# Fitting a nanobody to a carboxymuconolactone decarboxylase-like protein

Our target was a carboxymuconolactone decarboxylase-like domain-containing protein: MIDNINSGLKHFSNLSGDYGAKALAPIKEHFPELAEYIMGNAYGDVFQRTTIAADWKEIVVISALISMGQFDQLGVHYVMALSVGMTVDQIKGILLHLVPCVGAPRVITAFNVLLATLEEIQ

Our starting binder was this nanobody: QVQLQESGGGLVQAGGSLRLSCTTSGFKFRYNPMSWFRQAPGEEREFVGEIGIAPDYTRYADSVKGRFTISRDNAKNTFYLQMNSLKTEDTAVYYCARGDLETRPGYNTEWYAPWGQGTQVTVSS

Here is the predicted structure of the unmutated complex.
Amino acid sequence: MIDNINSGLKHFSNLSGDYGAKALAPIKEHFPELAEYIMGNAYGDVFQRTTIAADWKEIVVISALISMGQFDQLGVHYVMALSVGMTVDQIKGILLHLVPCVGAPRVITAFNVLLATLEEIQ
Amino acid sequence: QVQLQESGGGLVQAGGSLRLSCTTSGFKFRYNPMSWFRQAPGEEREFVGEIGIAPDYTRYADSVKGRFTISRDNAKNTFYLQMNSLKTEDTAVYYCARGDLETRPGYNTEWYAPWGQGTQVTVSS
Repeated sequence: MIDNINSGLKHFSNLSGDYGAKALAPIKEHFPELAEYIMGNAYGDVFQRTTIAADWKEIVVISALISMGQFDQLGVHYVMALSVGMTVDQIKGILLHLVPCVGAPRVITAFNVLLATLEEIQ
Repeated sequence: QVQLQESGGGLVQAGGSLRLSCTTSGFKFRYNPMSWFRQAPGEEREFVGEIGIAPDYTRYADSVKGRFTISRDNAKNTFYLQMNSLKTEDTAVYYCARGDLETRPGYNTEWYAPWGQGTQVTVSS
């Protein structure tokens, strides 16, 4: 048993609340081994390490997701970024700095996800 | 309608403790940072402390660090200010407020809205 699974679930829930629970639910129900791996390895280990601060971790993840074109995961990470003390203005700053790297159309898509996320947690 | 209500104020001797509560309704409390401010007569409201969306992310004014602790109960839409080692200079009306997600909350009261009604804390020597 991975001892980190329960710690990861707690960390994930603390940062993402009901928003994250909704995103995780179908994976937990239909692919529990993947859910356990993600909760144990990422949220129960790597994301709890202290070499970089929590906001730095979210900058890394958001940038990586946008670069890969993986927009479905952005909402959870926007909520987590807000939870660790980042502001919407700072998230917009990350997005703007990505334009030279990934292009405006991809950043516009990422921004539309931010708008949808903010509407949902309002 | 967004509502905030402080309670738990009163008269206490220096060195004593009080616990204030702020009960909220009309918004998604879980997704909002929450702050305590205070105002002495004839002075502007000053920041006391804030608790983030994640409850481990707290910050405090230097004048209260180590003496005051903020916590939240998302199931009750309520957050608290535990005040220990109270001093006469802590005498004030204490207000709770919801933070704005658009900018970094803290030192500019224009970013905080709406406000609660306030609860009086009086620390006697």

The site was mostly helical, taking in target residues S13 to Y19, several from V79 to Q90, and the end of the chain around L118 to Q122. Numbering ran sequentially along each chain, with no antibody scheme. Every structure and every shift in binding came from computation, and none was measured.

Each design was compared with the best one so far, which we will call the template. The first template was the starting nanobody, which could not be placed reliably on the target.

## Across the three CDR loops

We began in CDR1 with Y31W, after which predicted binding deteriorated. Tryptophan brought a larger ring system and removed the tyrosine hydroxyl. Either might have mattered, but neither version had a trustworthy placement, so contacts could not explain the result.

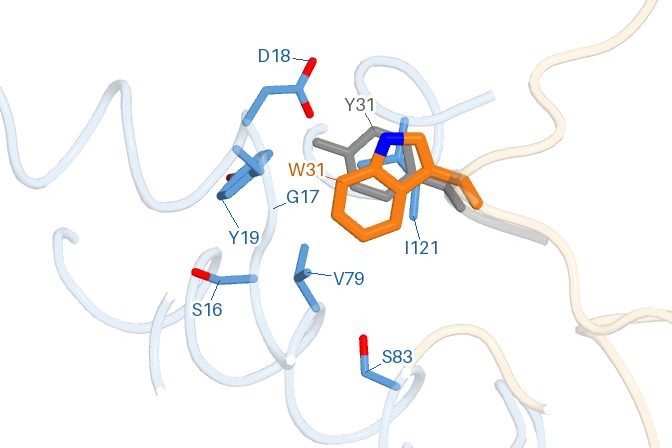
Y31W near target S16 to Y19, V79, S83 and I121, with the old side chain gray, the new one orange and target residues blue. These views use one predicted model apiece and draw its polar contacts as dashes; the discussion ignores those that don't recur across predictions.

Engineered into the template, R30S+T103Y+R104P loosened modelled binding. The binder gave up an arginine in CDR1 and another in CDR3, where it also gained a bulky ring and a backbone-restricting proline. Again there were no dependable contacts to read, and we kept the starting sequence.

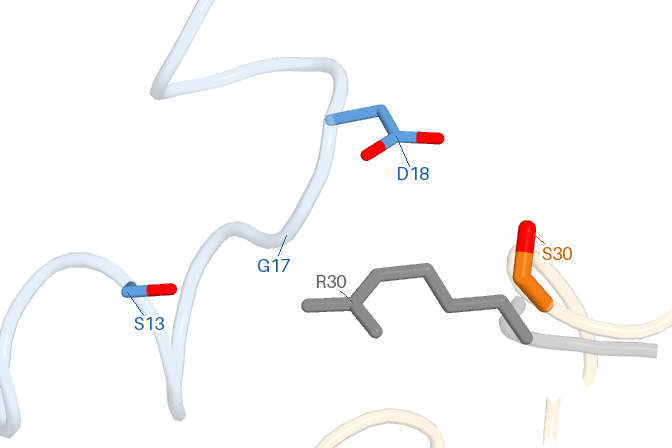
R30S beside target S13, G17 and D18.

Basically, N32H+A54S+T103D pushed predicted binding upward, and the nanobody now settled into a definite position. Its H32 grazed target I121 and Q122, S54 in CDR2 rested against target S83, and D103 in CDR3 lay against target D89. Notice that this last pairing put negative charges close together, yet the design still came out ahead. No single mutation could claim the gain, and all three entered the template.

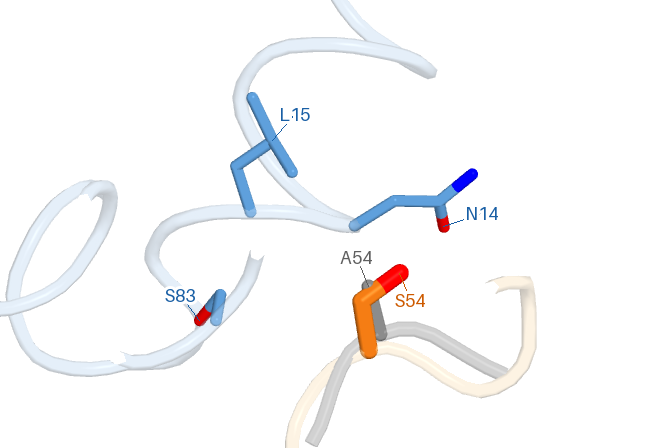
A54S with target N14, L15 and S83.

When introduced into this binder, R30H+Y57I+D103R severely impaired computed binding. Beforehand, binder R30 had hydrogen-bonded to the backbone of target S13, Y57 had leaned on target V84, and D103 had sat against target D89. Afterwards no reliable arrangement remained. You might have expected arginine to suit the acidic D89, but any such benefit failed to rescue this combination. One possibility was that histidine at position 30 lacked the reach of arginine.

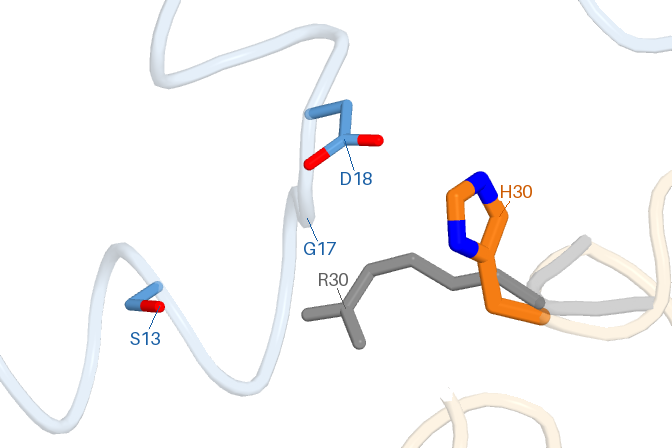
R30H near target S13, G17 and D18.

## CDR2 and CDR3 along target S83 to K92

The next change was Y57K+E102Y+A113S, and the predicted outcome was an improvement. Binder E102 had formed a salt bridge with target K92, but had also sat near the negative charge of target D89. Y102 gave up the salt bridge and a backbone bond to target V88, while keeping the one to D89. It nestled against target V88, D89 and L118, and its backbone bonded to target T87. A neutral ring plausibly suited this partly greasy, partly acidic patch.

Meanwhile, binder K57 took over the contact with target V84, and S113 had no lasting contact. Binder Y31 gained a hydrogen bond to the backbone of target S16, and S54 lost its close packing with target S83. The three mutations were carried forward together.

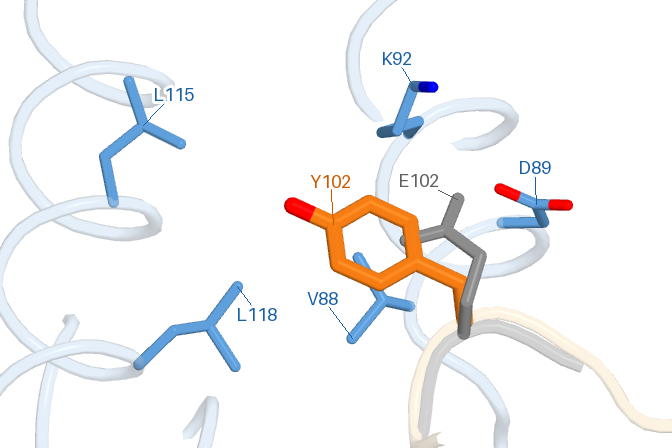
E102Y among target V88, D89, K92, L115 and L118.

Given S54A alone, the binder was predicted to bind far worse. In this template, the S54 hydroxyl had hydrogen-bonded to the backbone of target S83, whereas alanine only brushed that residue. Since the side chains differed by just the hydroxyl, that bond was the likely reason serine mattered. We kept S54.

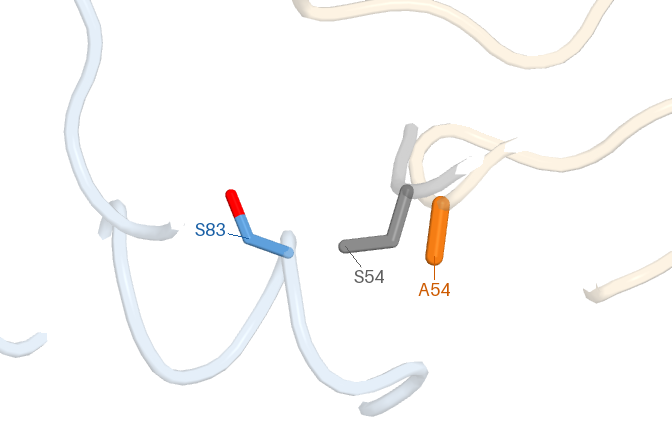
S54A next to target S83.

Predicted binding after H32N+S54A+Y102E deteriorated sharply. These returns to starting residues left the binder without a credible position. In the template, H32 had lightly met target I121 and Q122, S54 had bonded to target S83, and Y102 had covered target V88, D89 and L118. S54A had been very costly by itself, so we could not tell what the other two added.

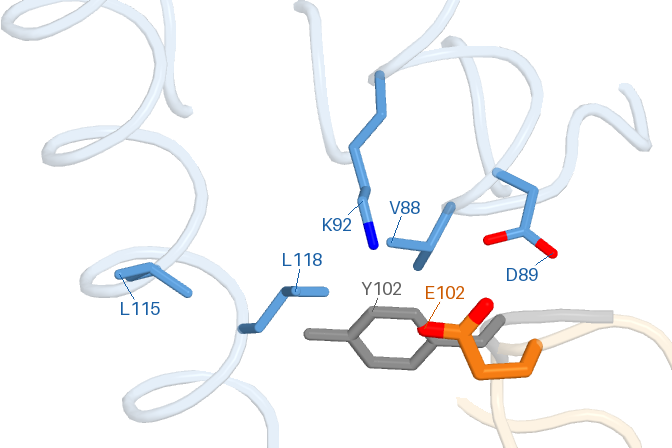
Y102E with target V88, D89, K92, L115 and L118.

Built into the template, F27I+K57D+Y102K greatly loosened modelled binding, and the complex became uncertain. Binder F27 had only skimmed target Q122, while K57 had lain on target V84 and Y102 on the patch around target V88. Removing two aromatic rings and swapping a long basic side chain for a short acid offered several possible causes, which this design could not separate.

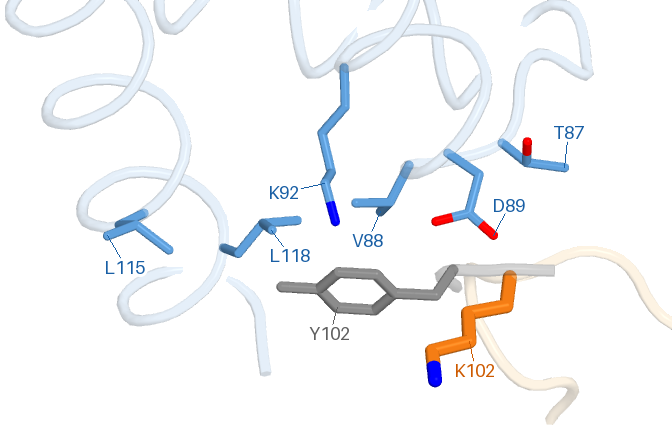
Y102K near target T87 to D89, K92, L115 and L118.

## CDR1 near target S13, and CDR3 near target V88

In short, R30H+L101Y+D103S drove predicted binding steeply downward. Binder R30 had been reaching the backbone of target S13 and N14, L101 had paired backbone to backbone with target V88, and D103 had been near target D89. The mutant could not be positioned with confidence. As before, removing the acid at 103 did not save a design that also lost R30.

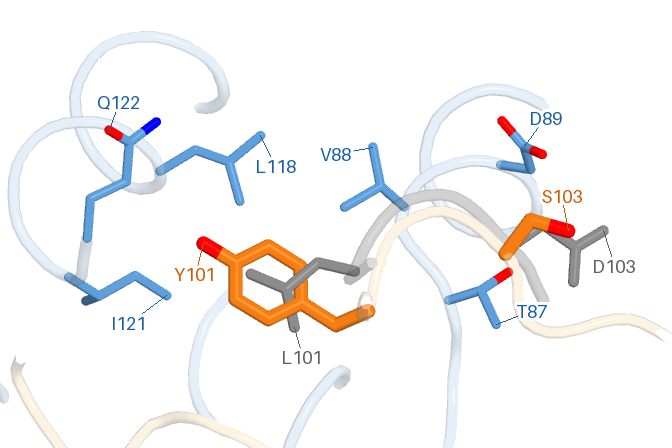
L101Y+D103S beside target T87 to D89, L118, I121 and Q122.

Then came R30S+K57Y+W111G, and the computed outcome was a large decline, with no dependable complex. Serine was probably too short to replace R30 at the backbone of target S13 and N14. Tyrosine at 57 had already been accommodated against target V84, making it a weaker suspect. Binder W111 had no persistent target contact, though replacing it with glycine could have unsettled CDR3 from within.

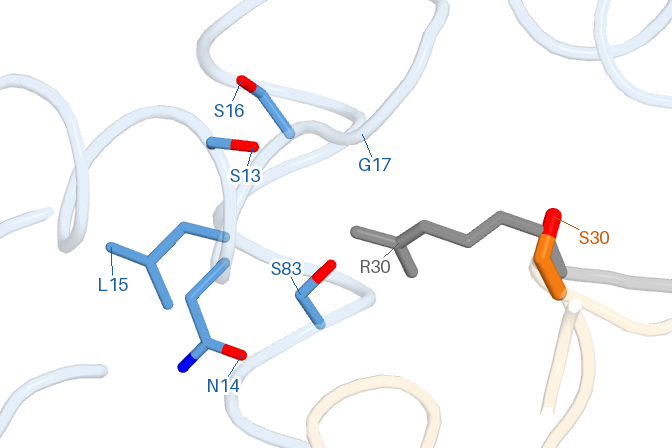
R30S with target S13 to G17 and S83.

With D100S, the binder was expected to bind the target better. Neither the aspartate nor the serine made steady contact with the target, so direct contacts did not explain this one. Perhaps shedding a negative charge helped CDR3 approach target D89, or perhaps serine favored a better loop shape. S100 joined the template.

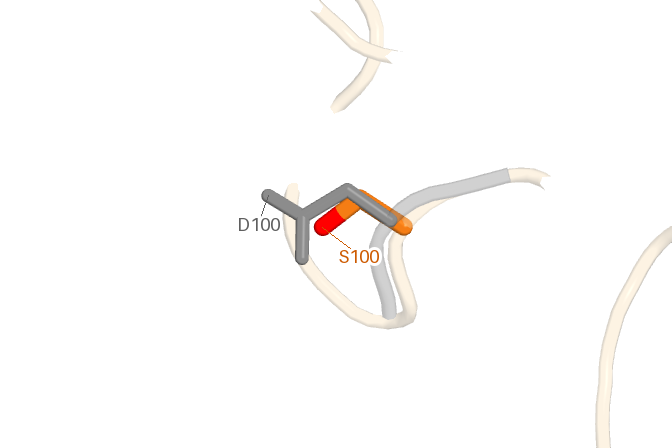
D100S in the binder, with no target residue close enough to be drawn.

Introduced into this new template, Y102D impaired predicted binding. The tyrosine had rested on target V88 and D89, but aspartate kept only the D89 contact and brought a like charge to it. Over in CDR2, binder S54 also lost its bond to the backbone of target S83. This single mutation supported the idea that the patch preferred a large neutral ring to an acid.

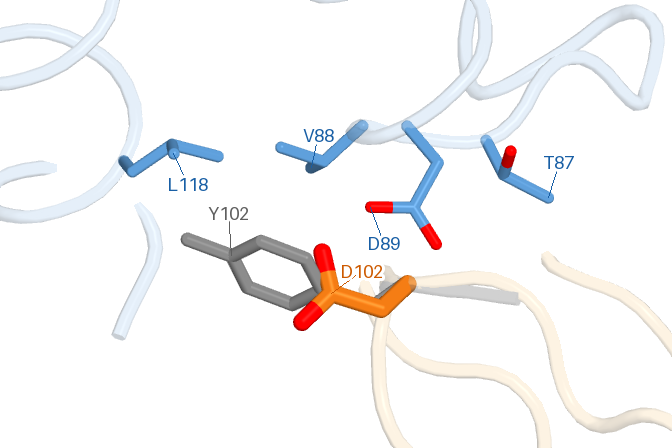
Y102D beside target T87, V88, D89 and L118.

## CDR1 and CDR3 around the target's chain end

Modelled binding after F27T+L101F+Y102N deteriorated badly, and no convincing placement survived. Previously, binder F27 had just reached target Q122, L101 had bonded to the backbone of target V88, and Y102 had lain against target V88 and D89. Phenylalanine could in principle have made the same backbone bond as leucine, but its bulk, or the loss of the rings at 27 and 102, may have disturbed the loops.

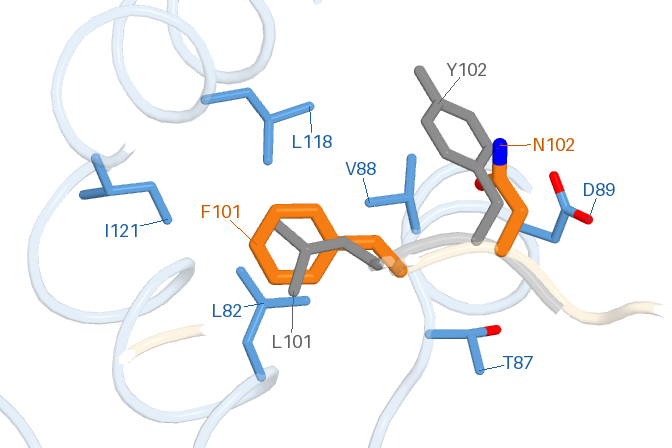
L101F+Y102N among target L82, T87 to D89, L118 and I121.

Engineered into the template on its own, F27N loosened predicted binding dramatically. The faint contact with target Q122 disappeared, which hardly seemed enough to account for it. But the neighboring binder residue, K28, also came away from target I121. A reasonable inference was that the phenylalanine helped hold CDR1 in shape, a job for which a small polar side chain was poorly suited.

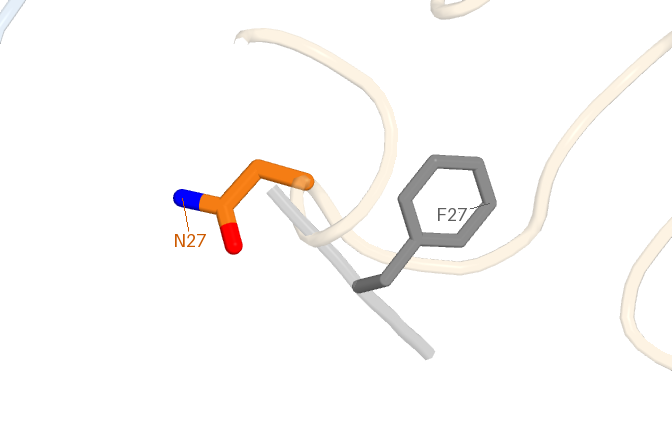
F27N, with the old binder laid onto the new pose and no target residue close enough to be drawn.

Put simply, K28S+L101R+Y102G pushed computed binding downward. Binder S28 lost the lysine's bond to the backbone of target E120 and its packing against Q122, although it stayed on target I121 and added a hydrogen bond to the Q122 backbone. Binder R101 preserved the backbone pairing with target V88 and also reached the backbone of I121. G102, however, made only glancing contact with target T87 to D89.

Elsewhere, binder S54 lost its bond to target S83, and D103 its packing against target T87. Evidently the new hydrogen bonds did not repay the combined losses, and the template stood.

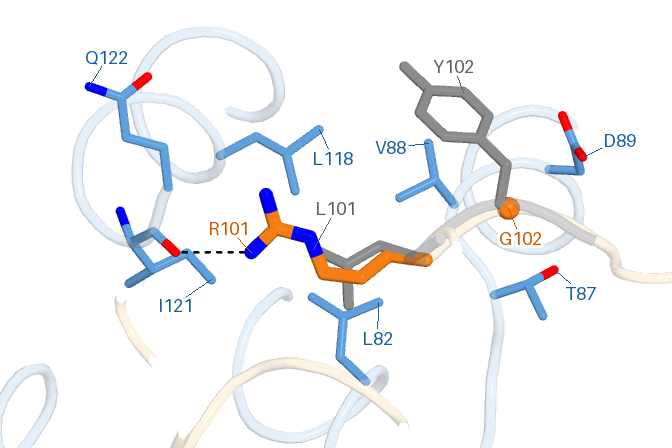
L101R+Y102G with target L82, T87 to D89, L118, I121 and Q122.

## CDR3 at target T87 and D89

We changed the binder by D103H, and the predicted outcome was a decline. Despite its charge, D103 had fitted closely in this template, touching target T87 and D89, with its side chain bonded to T87 and its backbone to D89. Histidine relieved the repulsion but retained only the packing against D89.

Binder Y102 gained backbone-mediated bonds to target T87 and D89 while losing its packing on D89, and S54 let go of target S83. The aspartate's fit appeared to be worth more than its charge cost.

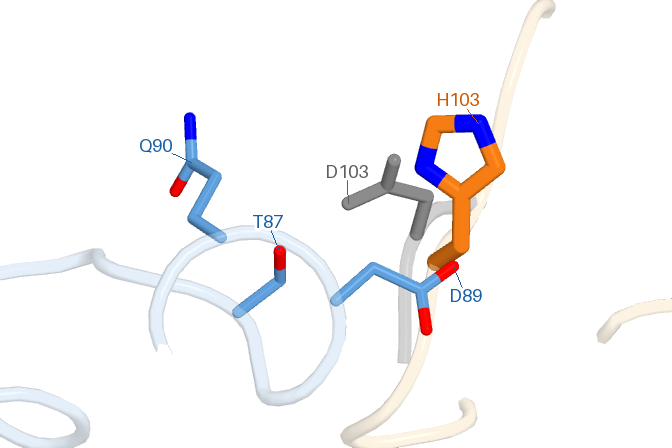
D103H near target T87, D89 and Q90.

Given R30S+S54A+D103T, the binder was expected to bind far worse, and its position could no longer be trusted. Each replaced side chain had been hydrogen-bonding to the target: R30 to S13 and N14, S54 to S83, and D103 to T87. All three loops were therefore affected, although S54A alone might have sufficed for a large drop.

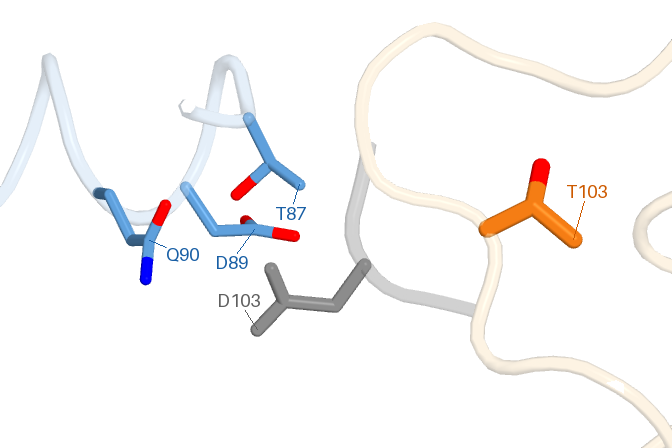
D103T beside target T87, D89 and Q90, with the variant laid onto the earlier design's pose.

## The whole interface

The best design overall was the template that emerged from D100S, carrying N32H+A54S+Y57K+D100S+E102Y+T103D+A113S. It was predicted to bind far better than the starting nanobody, with a confidently modelled interface.

Its sequence was: QVQLQESGGGLVQAGGSLRLSCTTSGFKFRYHPMSWFRQAPGEEREFVGEIGISPDKTRYADSVKGRFTISRDNAKNTFYLQMNSLKTEDTAVYYCARGSLYDRPGYNTEWYSPWGQGTQVTVSS

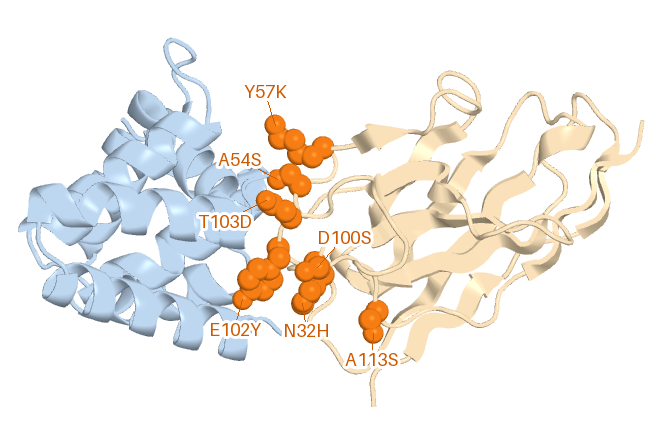
The whole final complex, with the target pale blue, the binder pale orange and side chains that differ from the start as orange spheres.

So what did this target want? In CDR1, the predictions favored a long hydrogen-bond donor, R30, at the backbone of target S13 and N14, though it was only ever replaced alongside other mutations. They preferred tyrosine to tryptophan at 31, where it bonded to the backbone of target S16, D18 and Y19 and sat against Y19, V79 and I121. Binder K28 and H32 met the target's chain end, probably supported by the aromatic F27.

In CDR2, they favored a small hydroxyl side chain at 54 for the backbone of target S83, flanked by I53 on target L82 and S83 and by K57 on target V84. In CDR3, they favored serine over aspartate at 100, a backbone at 101 paired with target V88, a neutral aromatic at 102 over target V88 and D89, and aspartate at 103 for target T87.

The predictions argued against removing the hydroxyl at 54, putting an acid at 102, and giving up the aspartate's fit at 103 merely to relieve a charge. They also warned against treating F27 as expendable because it made so little contact with the target.